Student: The target is a bacterial phosphoribosyl-ATP pyrophosphatase: MDRKTFEELFAELQQKATGDPATSRTAELVGKGVHAIGKKVVEEAAEVWMAAEYEGADATAEEISQLLYHLQVMMIARGISLDDVYSHL

The starting binder is a nanobody: DVQLVESGGGLVQAGGSLRLSCAASGFTGPALVEYWGRQAPGKGREWVSGIHVTFGTTAYAKSVKGRFTISRDNAKNTLYLQMNNLKPEDTALYYCARLEATPYGLLYWGQGTQVTVSS

Backbone model:
Amino acid sequence: MDRKTFEELFAELQQKATGDPATSRTAELVGKGVHAIGKKVVEEAAEVWMAAEYEGADATAEEISQLLYHLQVMMIARGISLDDVYSHL
Amino acid sequence: DVQLVESGGGLVQAGGSLRLSCAASGFTGPALVEYWGRQAPGKGREWVSGIHVTFGTTAYAKSVKGRFTISRDNAKNTLYLQMNNLKPEDTALYYCARLEATPYGLLYWGQGTQVTVSS
């Protein structure tokens, strides 16, 4: 069972974001710009909150994974690396 | 005002090489991703290659991988496509596109440069 780390996901998304927007959801999202990506980030953050309050741990983890994905798309749309983010942790 | 101008097209024999350039001028915002696309006569547009300006990551269509190389000269604000081992099926109008790093995603297109590969 192969599990993708946050670092591995970022490398994958960097590649997908450079690809054909007609076939890559990540490239499509990057092309829509920060405003559209920002709305997805807020939506997924709200889903994490609702899942934590009203559903369960598995549903919450799923929503966290969606939030992490969209945060990485935002990083790519702004040219922000993992090291840029880690330097503030 | 904003302008993308392709150059370097022409007639070449199969197996030959060409280097396309796309010079950007008049843009006030930074580029995020740049693309090469092509359109053969009577066919739809085909995405060929892309480059992320900040990260330098590149991607290629399967039909050109290993033969074409995308690159960018940041100082000249110019995008390149090195095309090697050209085939008659590569005959098309080649155009560049520029996605600017803006809140709403602005995509600009050049007018294109013709590449014709004879057998």
């Amino acid at each position: 069972m192969d599990r993708k780390t946050f670092e591995e996901l970022f490398a994958e998304l960097q590649q997908k974001a450079t690809g054909d927007p007609a076939t890559s959801r990540t490239a499509e999202l990057v092309g829509k710009g920060v405003h559209a990506i920002g709305k997805k980030v807020v939506e997924e953050a709200a889903e994490v909150w609702m899942a934590a309050e009203y559903e369960g741990a598995d549903a919450t983890a799923e929503e966290i994974s969606q939030l992490l994905y969209h945060l990485q798309v935002m990083m790519i749309a702004r040219g922000i690396s993992l090291d840029d983010v880690y330097s503030h942790l | 005002d904003v302008q993308l101008v392709e150059s370097g097209g022409g007639l070449v024999q199969a197996g030959g090489s060409l280097r396309l350039s796309c010079a950007a001028s008049g843009f006030t915002g930074p580029a995020l991703v740049e693309y090469w696309g092509r359109q053969a006569p009577g066919k739809g547009r085909e995405w060929v290659s892309g480059i992320h300006v900040t990260f330098g990551t590149t991607a290629y269509a399967k039909s050109v991988k290993g033969r074409f190389t995308i690159s960018r000269d940041n100082a000249k604000n110019t995008l390149y496509l090195q095309m090697n081992n050209l085939k008659p099926e590569d005959t098309a109008l080649y155009y560049c596109a520029r996605l600017e790093a803006t809140p709403y995603g602005l995509l600009y297109w050049g007018q294109g440069t013709q590449v014709t590969v004879s057998s």

Where do they meet?

Tutor: On the target's helices and loops, around residues 10–21, 30–35 and 75–81. All three CDRs take part, along with the binder's framework W47. Numbering is sequential along each chain, with no antibody scheme. Every structure and outcome here is a prediction, with no measured affinity behind it.

Student: Binder L99 lies against target V30 and G31, Y104 against H35, and G105 grazes G31–G33. What does L99W/Y104L/G105E do?

Tutor: It causes a large predicted loss. No reliable pose emerges, so contacts cannot show which substitution is responsible.

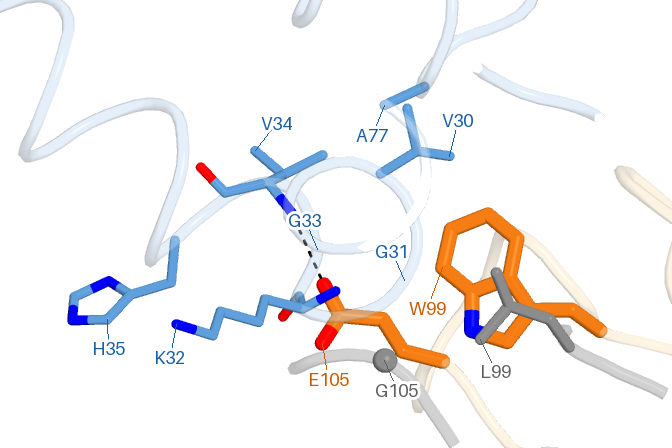
L99W/G105E near target V30–H35 and A77, with old side chains gray, new ones orange and target residues blue. Each close-up shows one of several predicted models, with close polar atoms joined by dashes; the text follows the consensus of the predictions, so the two can differ.

Student: What about G105Y alone, at that glycine skimming target G31–G33?

Tutor: Predicted binding is essentially unchanged. The tyrosine meets target G33, V34 and A77 and hydrogen-bonds to A77's backbone. However, binder L99 leaves target V30, and binder P103 loses its backbone bonds to target V34 and H35. These changes probably cancel.

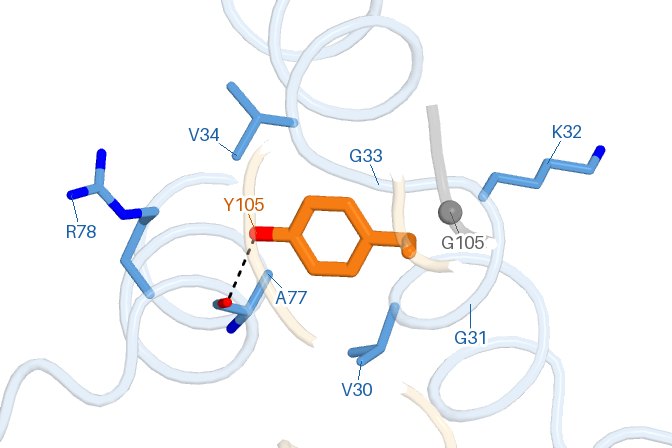
G105Y beside target V30–V34, A77 and R78.

Student: And Y104D, replacing the ring against target H35?

Tutor: Predicted affinity decreases. Aspartate only brushes target G31, K32 and H35, and binder Y35 loses target P21. A short, charged side chain seems a poor substitute for the ring's broad surface.

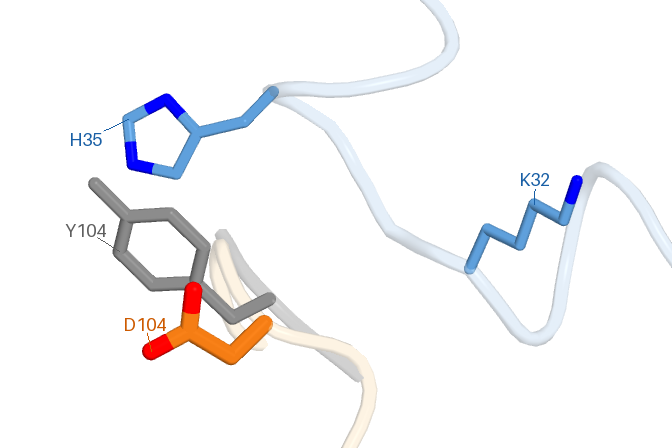
Y104D near target K32 and H35.

Student: Binder T54 rests on target G79. How does T54V fare?

Tutor: It brings a predicted gain and becomes the working design. Valine keeps the same contact. It has a methyl where threonine has a hydroxyl, so it may cost less to bury there.

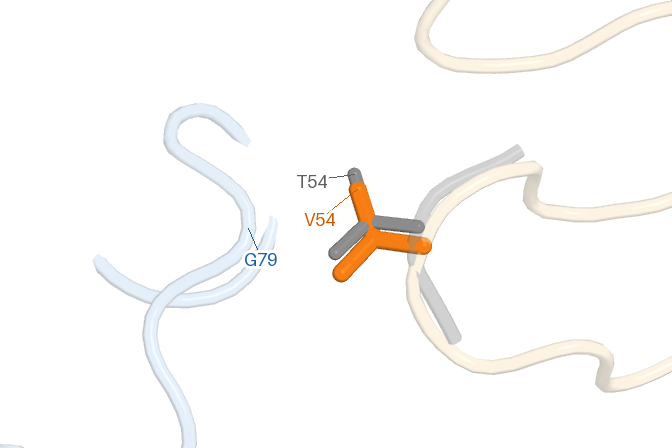
T54V beside target G79.

Student: Binder G50 just reaches target T18. What happens with G50N?

Tutor: Predicted binding is sharply reduced, with no dependable pose. Glycine has no side chain, so perhaps there is little room for one.

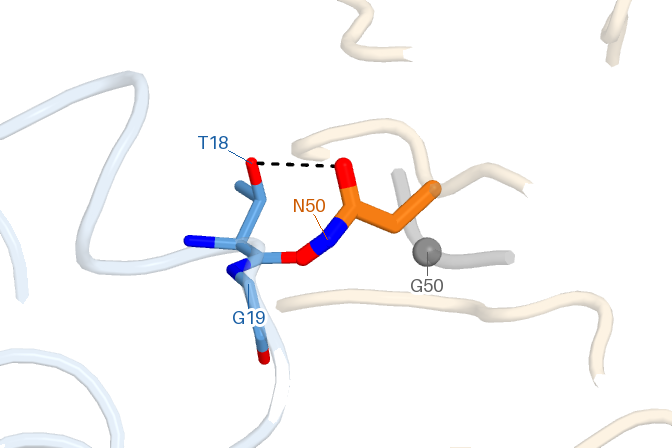
G50N near target T18 and G19.

Student: Binder T58 makes a backbone hydrogen bond to target Q15, A59 sits on T18, and T102 grazes G33 and V34. What about T58H/A59K/T102D?

Tutor: Predicted affinity holds about level, and the mutant is set aside. Histidine loses the Q15 bond, lysine gains a backbone bond to T18, and aspartate stays peripheral. Binder Y35 loses target P21, and binder T57 its bond to target T18. These contacts don't readily explain the even result.

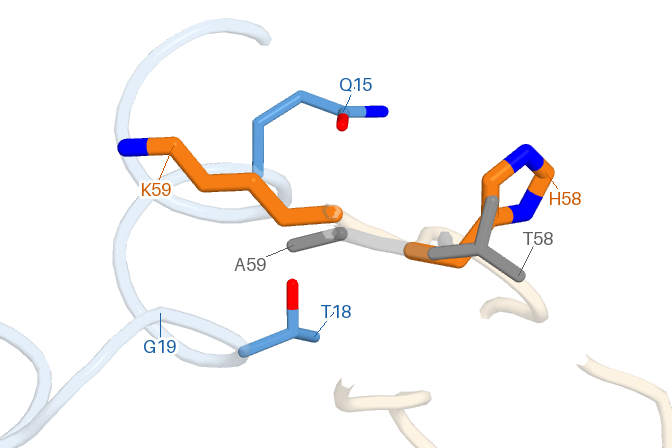
T58H/A59K near target Q15, T18 and G19.

Student: Binder Y35 touches target P21, P103 pairs with the backbone of target V34 and H35, and Y104 leans on H35. And Y35L/P103Y/Y104R?

Tutor: The predicted loss is large, and the binder cannot be placed reliably. Losing aromatic packing or proline's rigidity could matter, but the effects are inseparable.

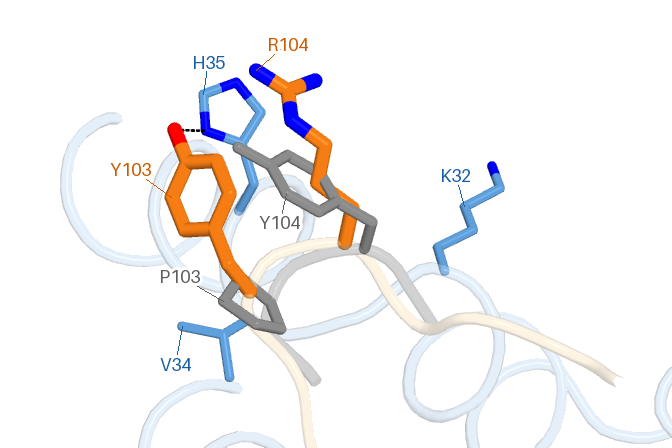
P103Y/Y104R beside target K32, V34 and H35.

Student: Binder G29 has no consistent target contact. Does G29S matter?

Tutor: Predicted binding is about the same. Serine makes no lasting contact either, which probably explains it.

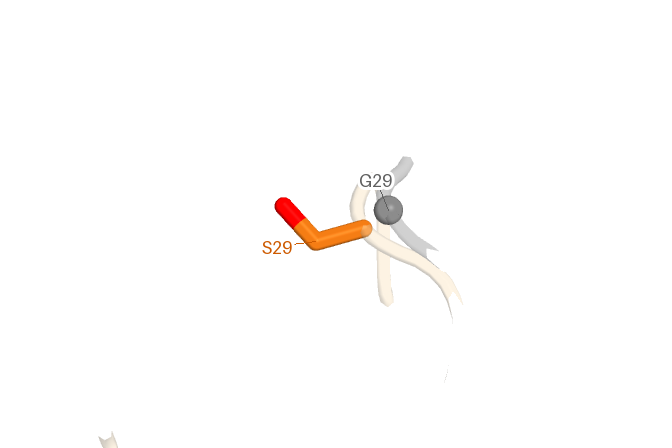
G29S, with no target residue close enough to draw.

Student: Binder T57 hydrogen-bonds to target T18 and the backbone of Q14. What does T57V do?

Tutor: Predicted affinity increases, and T57V joins T54V in the working design. Valine nestles against target Q14 and Q15, plausibly along their side-chain carbons. Interface hydrogen bonds replace bonds to water, so the old ones may be worth less than this packing.

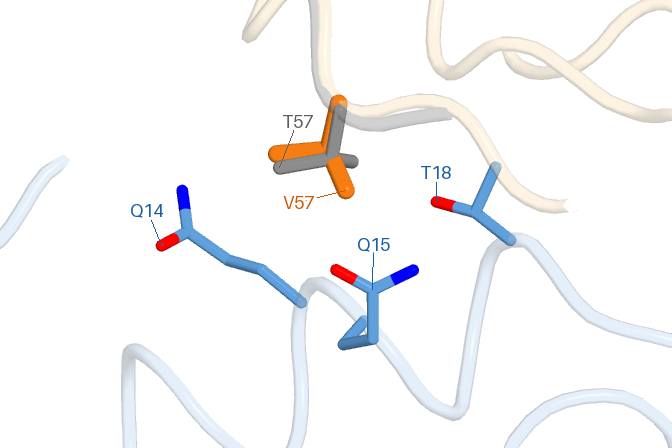
T57V near target Q14, Q15 and T18.

Student: Binder G105 still skims target G31–G33. How does G105Y do on this background?

Tutor: Predicted binding is again effectively unchanged, so glycine stays. The same exchange occurs: tyrosine engages target G33, V34 and A77 while binder L99 and P103 lose contacts. Binder T102 also reaches target R78, apparently without tipping the balance.

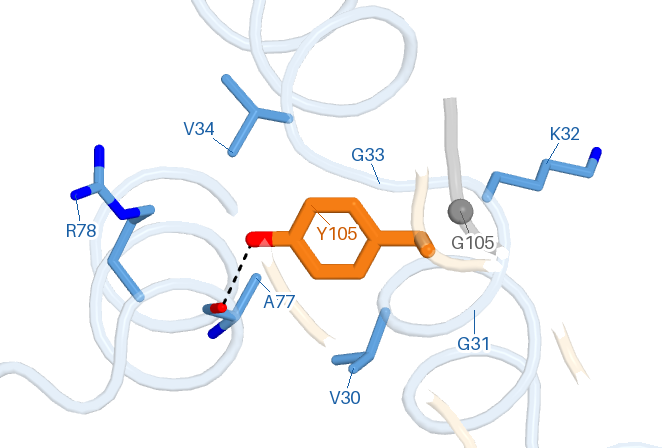
G105Y among target V30–V34, A77 and R78.

Student: Binder F55 sits among target F10, Q14, I76, G79, I80 and S81. What about F55S?

Tutor: Predicted affinity decreases steeply, leaving no credible pose. Small, polar serine presumably cannot fill this partly hydrophobic pocket.

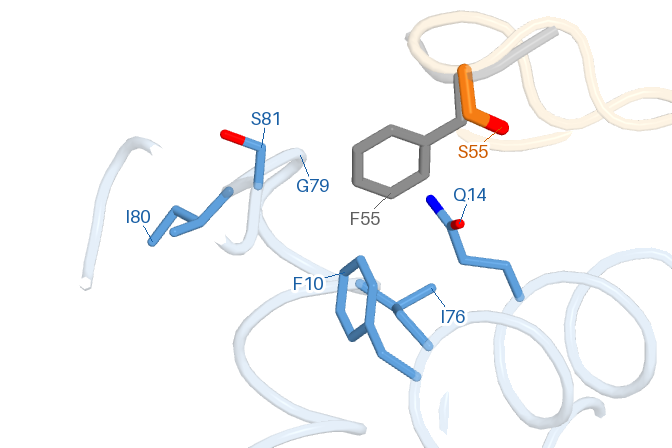
F55S among target F10, Q14, I76 and G79–S81.

Student: And G50R, at the glycine lightly touching target T18?

Tutor: That mutant shows a large predicted loss, without a trustworthy pose. As with asparagine, crowding is plausible, though burying a polar group could also hurt.

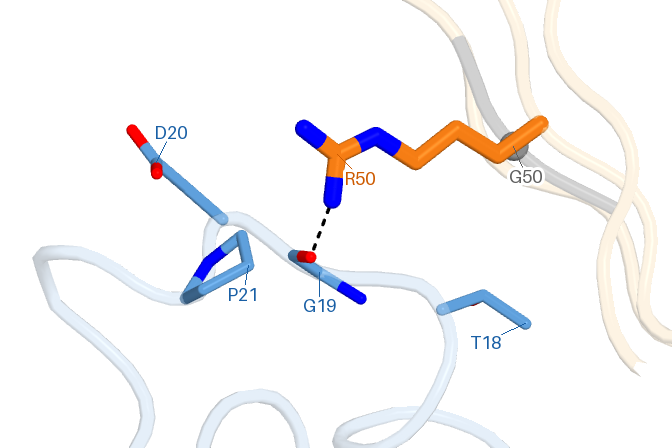
G50R beside target T18–P21.

Student: Binder L32 contacts target A77, V57 contacts Q14 and Q15, and Y104 contacts H35. What follows from L32S/V57A/Y104T?

Tutor: Predicted binding is greatly reduced. Serine keeps A77, but alanine loses Q15 and threonine loses H35. Binder Y35 also leaves target P21, although binder T102 gains a backbone bond to target V34. Shrinking these side chains together probably sacrifices too much packing.

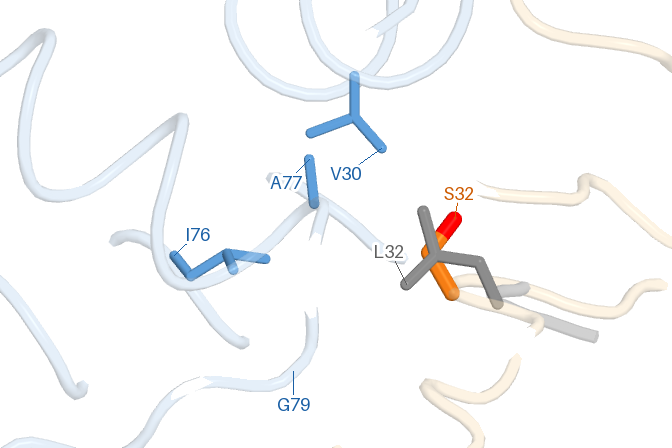
L32S near target V30, I76, A77 and G79.

Student: How about F55N/A101F/T102Y? Binder F55 occupies the pocket by target F10 and I76, while A101 grazes target A77 and T102 grazes G33 and V34.

Tutor: A large predicted loss follows, with no clear pose. Removing phenylalanine is a likely cause, given F55S, but the added rings may contribute.

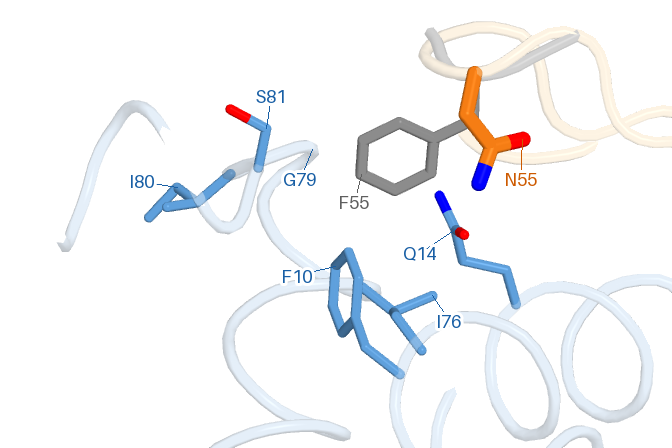
F55N laid onto the earlier design's pose, near target F10, Q14, I76 and G79–S81.

Student: Binder V33 has no stable contact, V54 meets target G79, and V57 meets Q14 and Q15. What does V33F/V54T/V57T give?

Tutor: Predicted affinity decreases. Phenylalanine reaches target A17, T18 and V30, and the threonines keep their neighbours, with binder T57 hydrogen-bonding to target Q14. Binder Y35 and L99 lose target P21 and V30, respectively. Undoing both favorable valines could explain the decline, so phenylalanine's own effect is unclear.

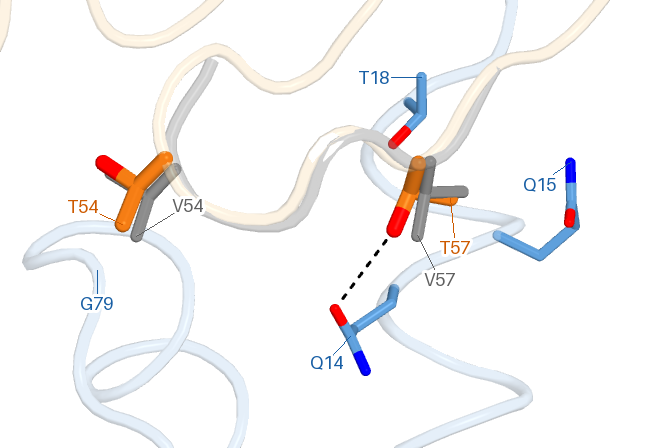
V54T/V57T near target Q14, Q15, T18 and G79.

Student: What about G50L, making the glycine beside target T18 hydrophobic?

Tutor: Predicted binding is severely reduced, and no reliable pose appears. Polar, charged and hydrophobic replacements all fare alike, suggesting a need for glycine's small size or backbone freedom.

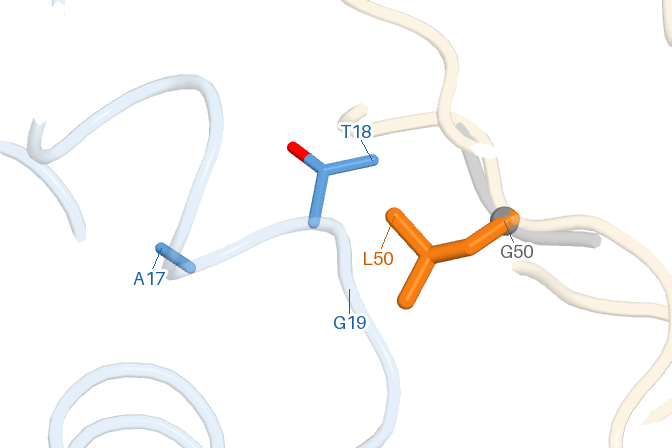
G50L laid onto the earlier design's pose, near target A17–G19.

Student: Binder V33 lacks a steady partner, A101 brushes target A77, and G105 brushes G31–G33. And V33I/A101G/G105Y?

Tutor: Predicted binding is improved, making this the working design. Isoleucine grazes target A17 and V30, while the new glycine makes no consistent contact. Tyrosine engages target G33, V34 and A77 as before, with the same losses at binder L99 and P103, and binder T102 meets target R78. Since G105Y alone is neutral, the benefit seems to require one or both of the other substitutions. Glycine might help the loop accommodate tyrosine, but no mutant isolates that.

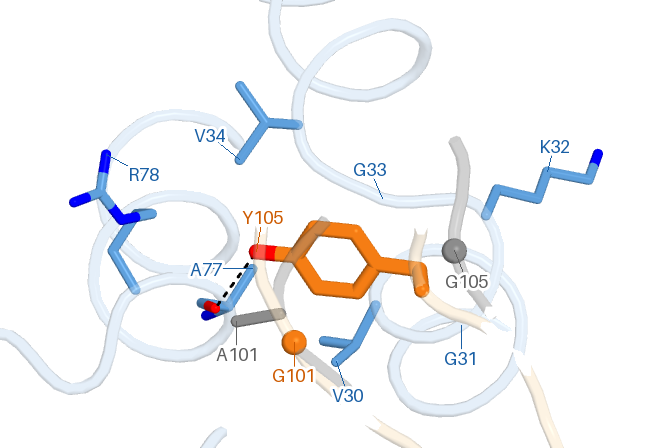
A101G/G105Y beside target V30–V34, A77 and R78.

Student: Binder L32 rests against target A77. What does L32A do?

Tutor: It produces a large predicted loss. Alanine scarcely reaches A77, binder Y35 loses target P21, and binder Y105 trades target V34 for G31 and K32. Leucine's bulk may brace the surrounding interface.

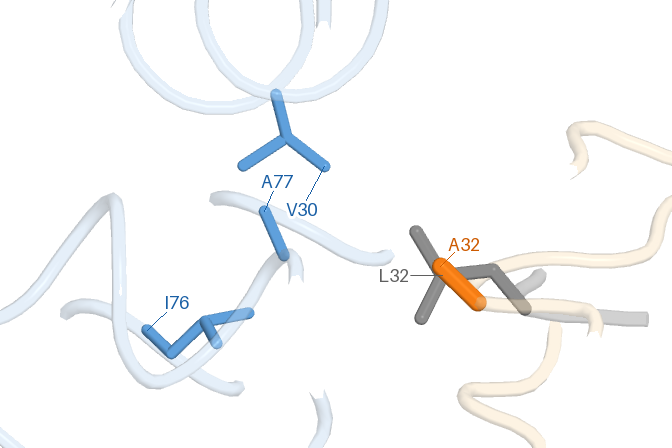
L32A near target V30, I76 and A77.

Student: And A59S, at the alanine against target T18?

Tutor: Predicted affinity is about unchanged, so alanine stays. Serine hydrogen-bonds to T18, including its backbone, and binder I33 settles against target A17. The new bonds may only repay the cost of taking the hydroxyl out of water.

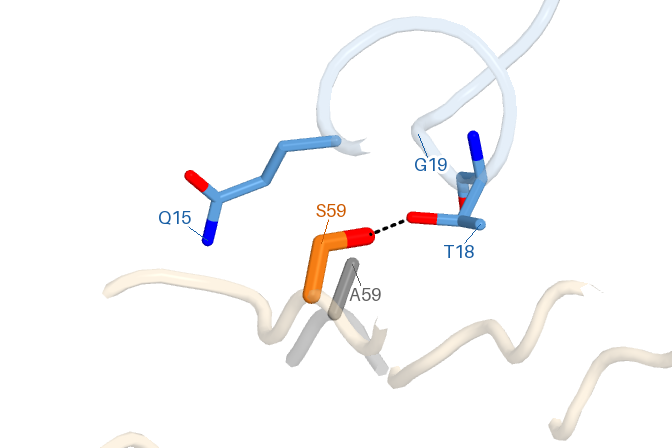
A59S near target Q15, T18 and G19.

Student: Which design comes out best overall?

Tutor: The one carrying V33I/T54V/T57V/A101G/G105Y, a large predicted gain over the start, with moderate confidence in its interface. Its sequence is: DVQLVESGGGLVQAGGSLRLSCAASGFTGPALIEYWGRQAPGKGREWVSGIHVVFGVTAYAKSVKGRFTISRDNAKNTLYLQMNNLKPEDTALYYCARLEGTPYYLLYWGQGTQVTVSS

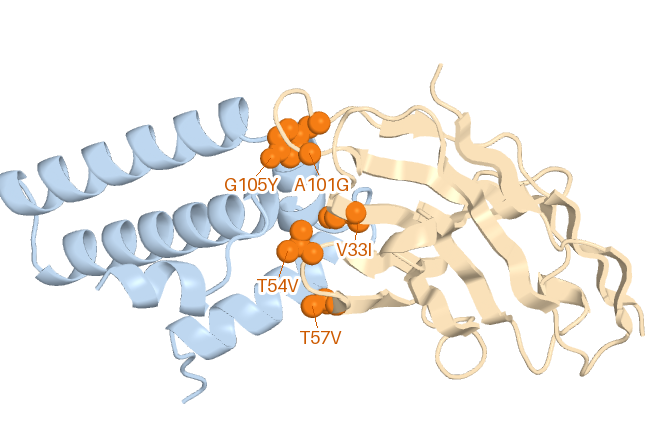
The final complex, with the target pale blue, the binder pale orange and changed side chains as orange spheres.

Student: What does this target want from a binder?

Tutor: The predictions favor well-fitted nonpolar packing: aromatic F55 in the pocket by target F10 and I76, bulky L32 against target A77, and valines at binder 54 and 57 against target G79 and Q14/Q15. They also favor keeping glycine at binder 50 and tyrosine at 104. Binder Y105 bridges target G33, V34 and A77, but accompanies a predicted gain only alongside V33I/A101G.

They argue against adding bulk at binder 50, shrinking 32, or replacing the rings at 55 and 104 with small polar groups. Extra hydrogen bonds alone are no reason to expect tighter binding.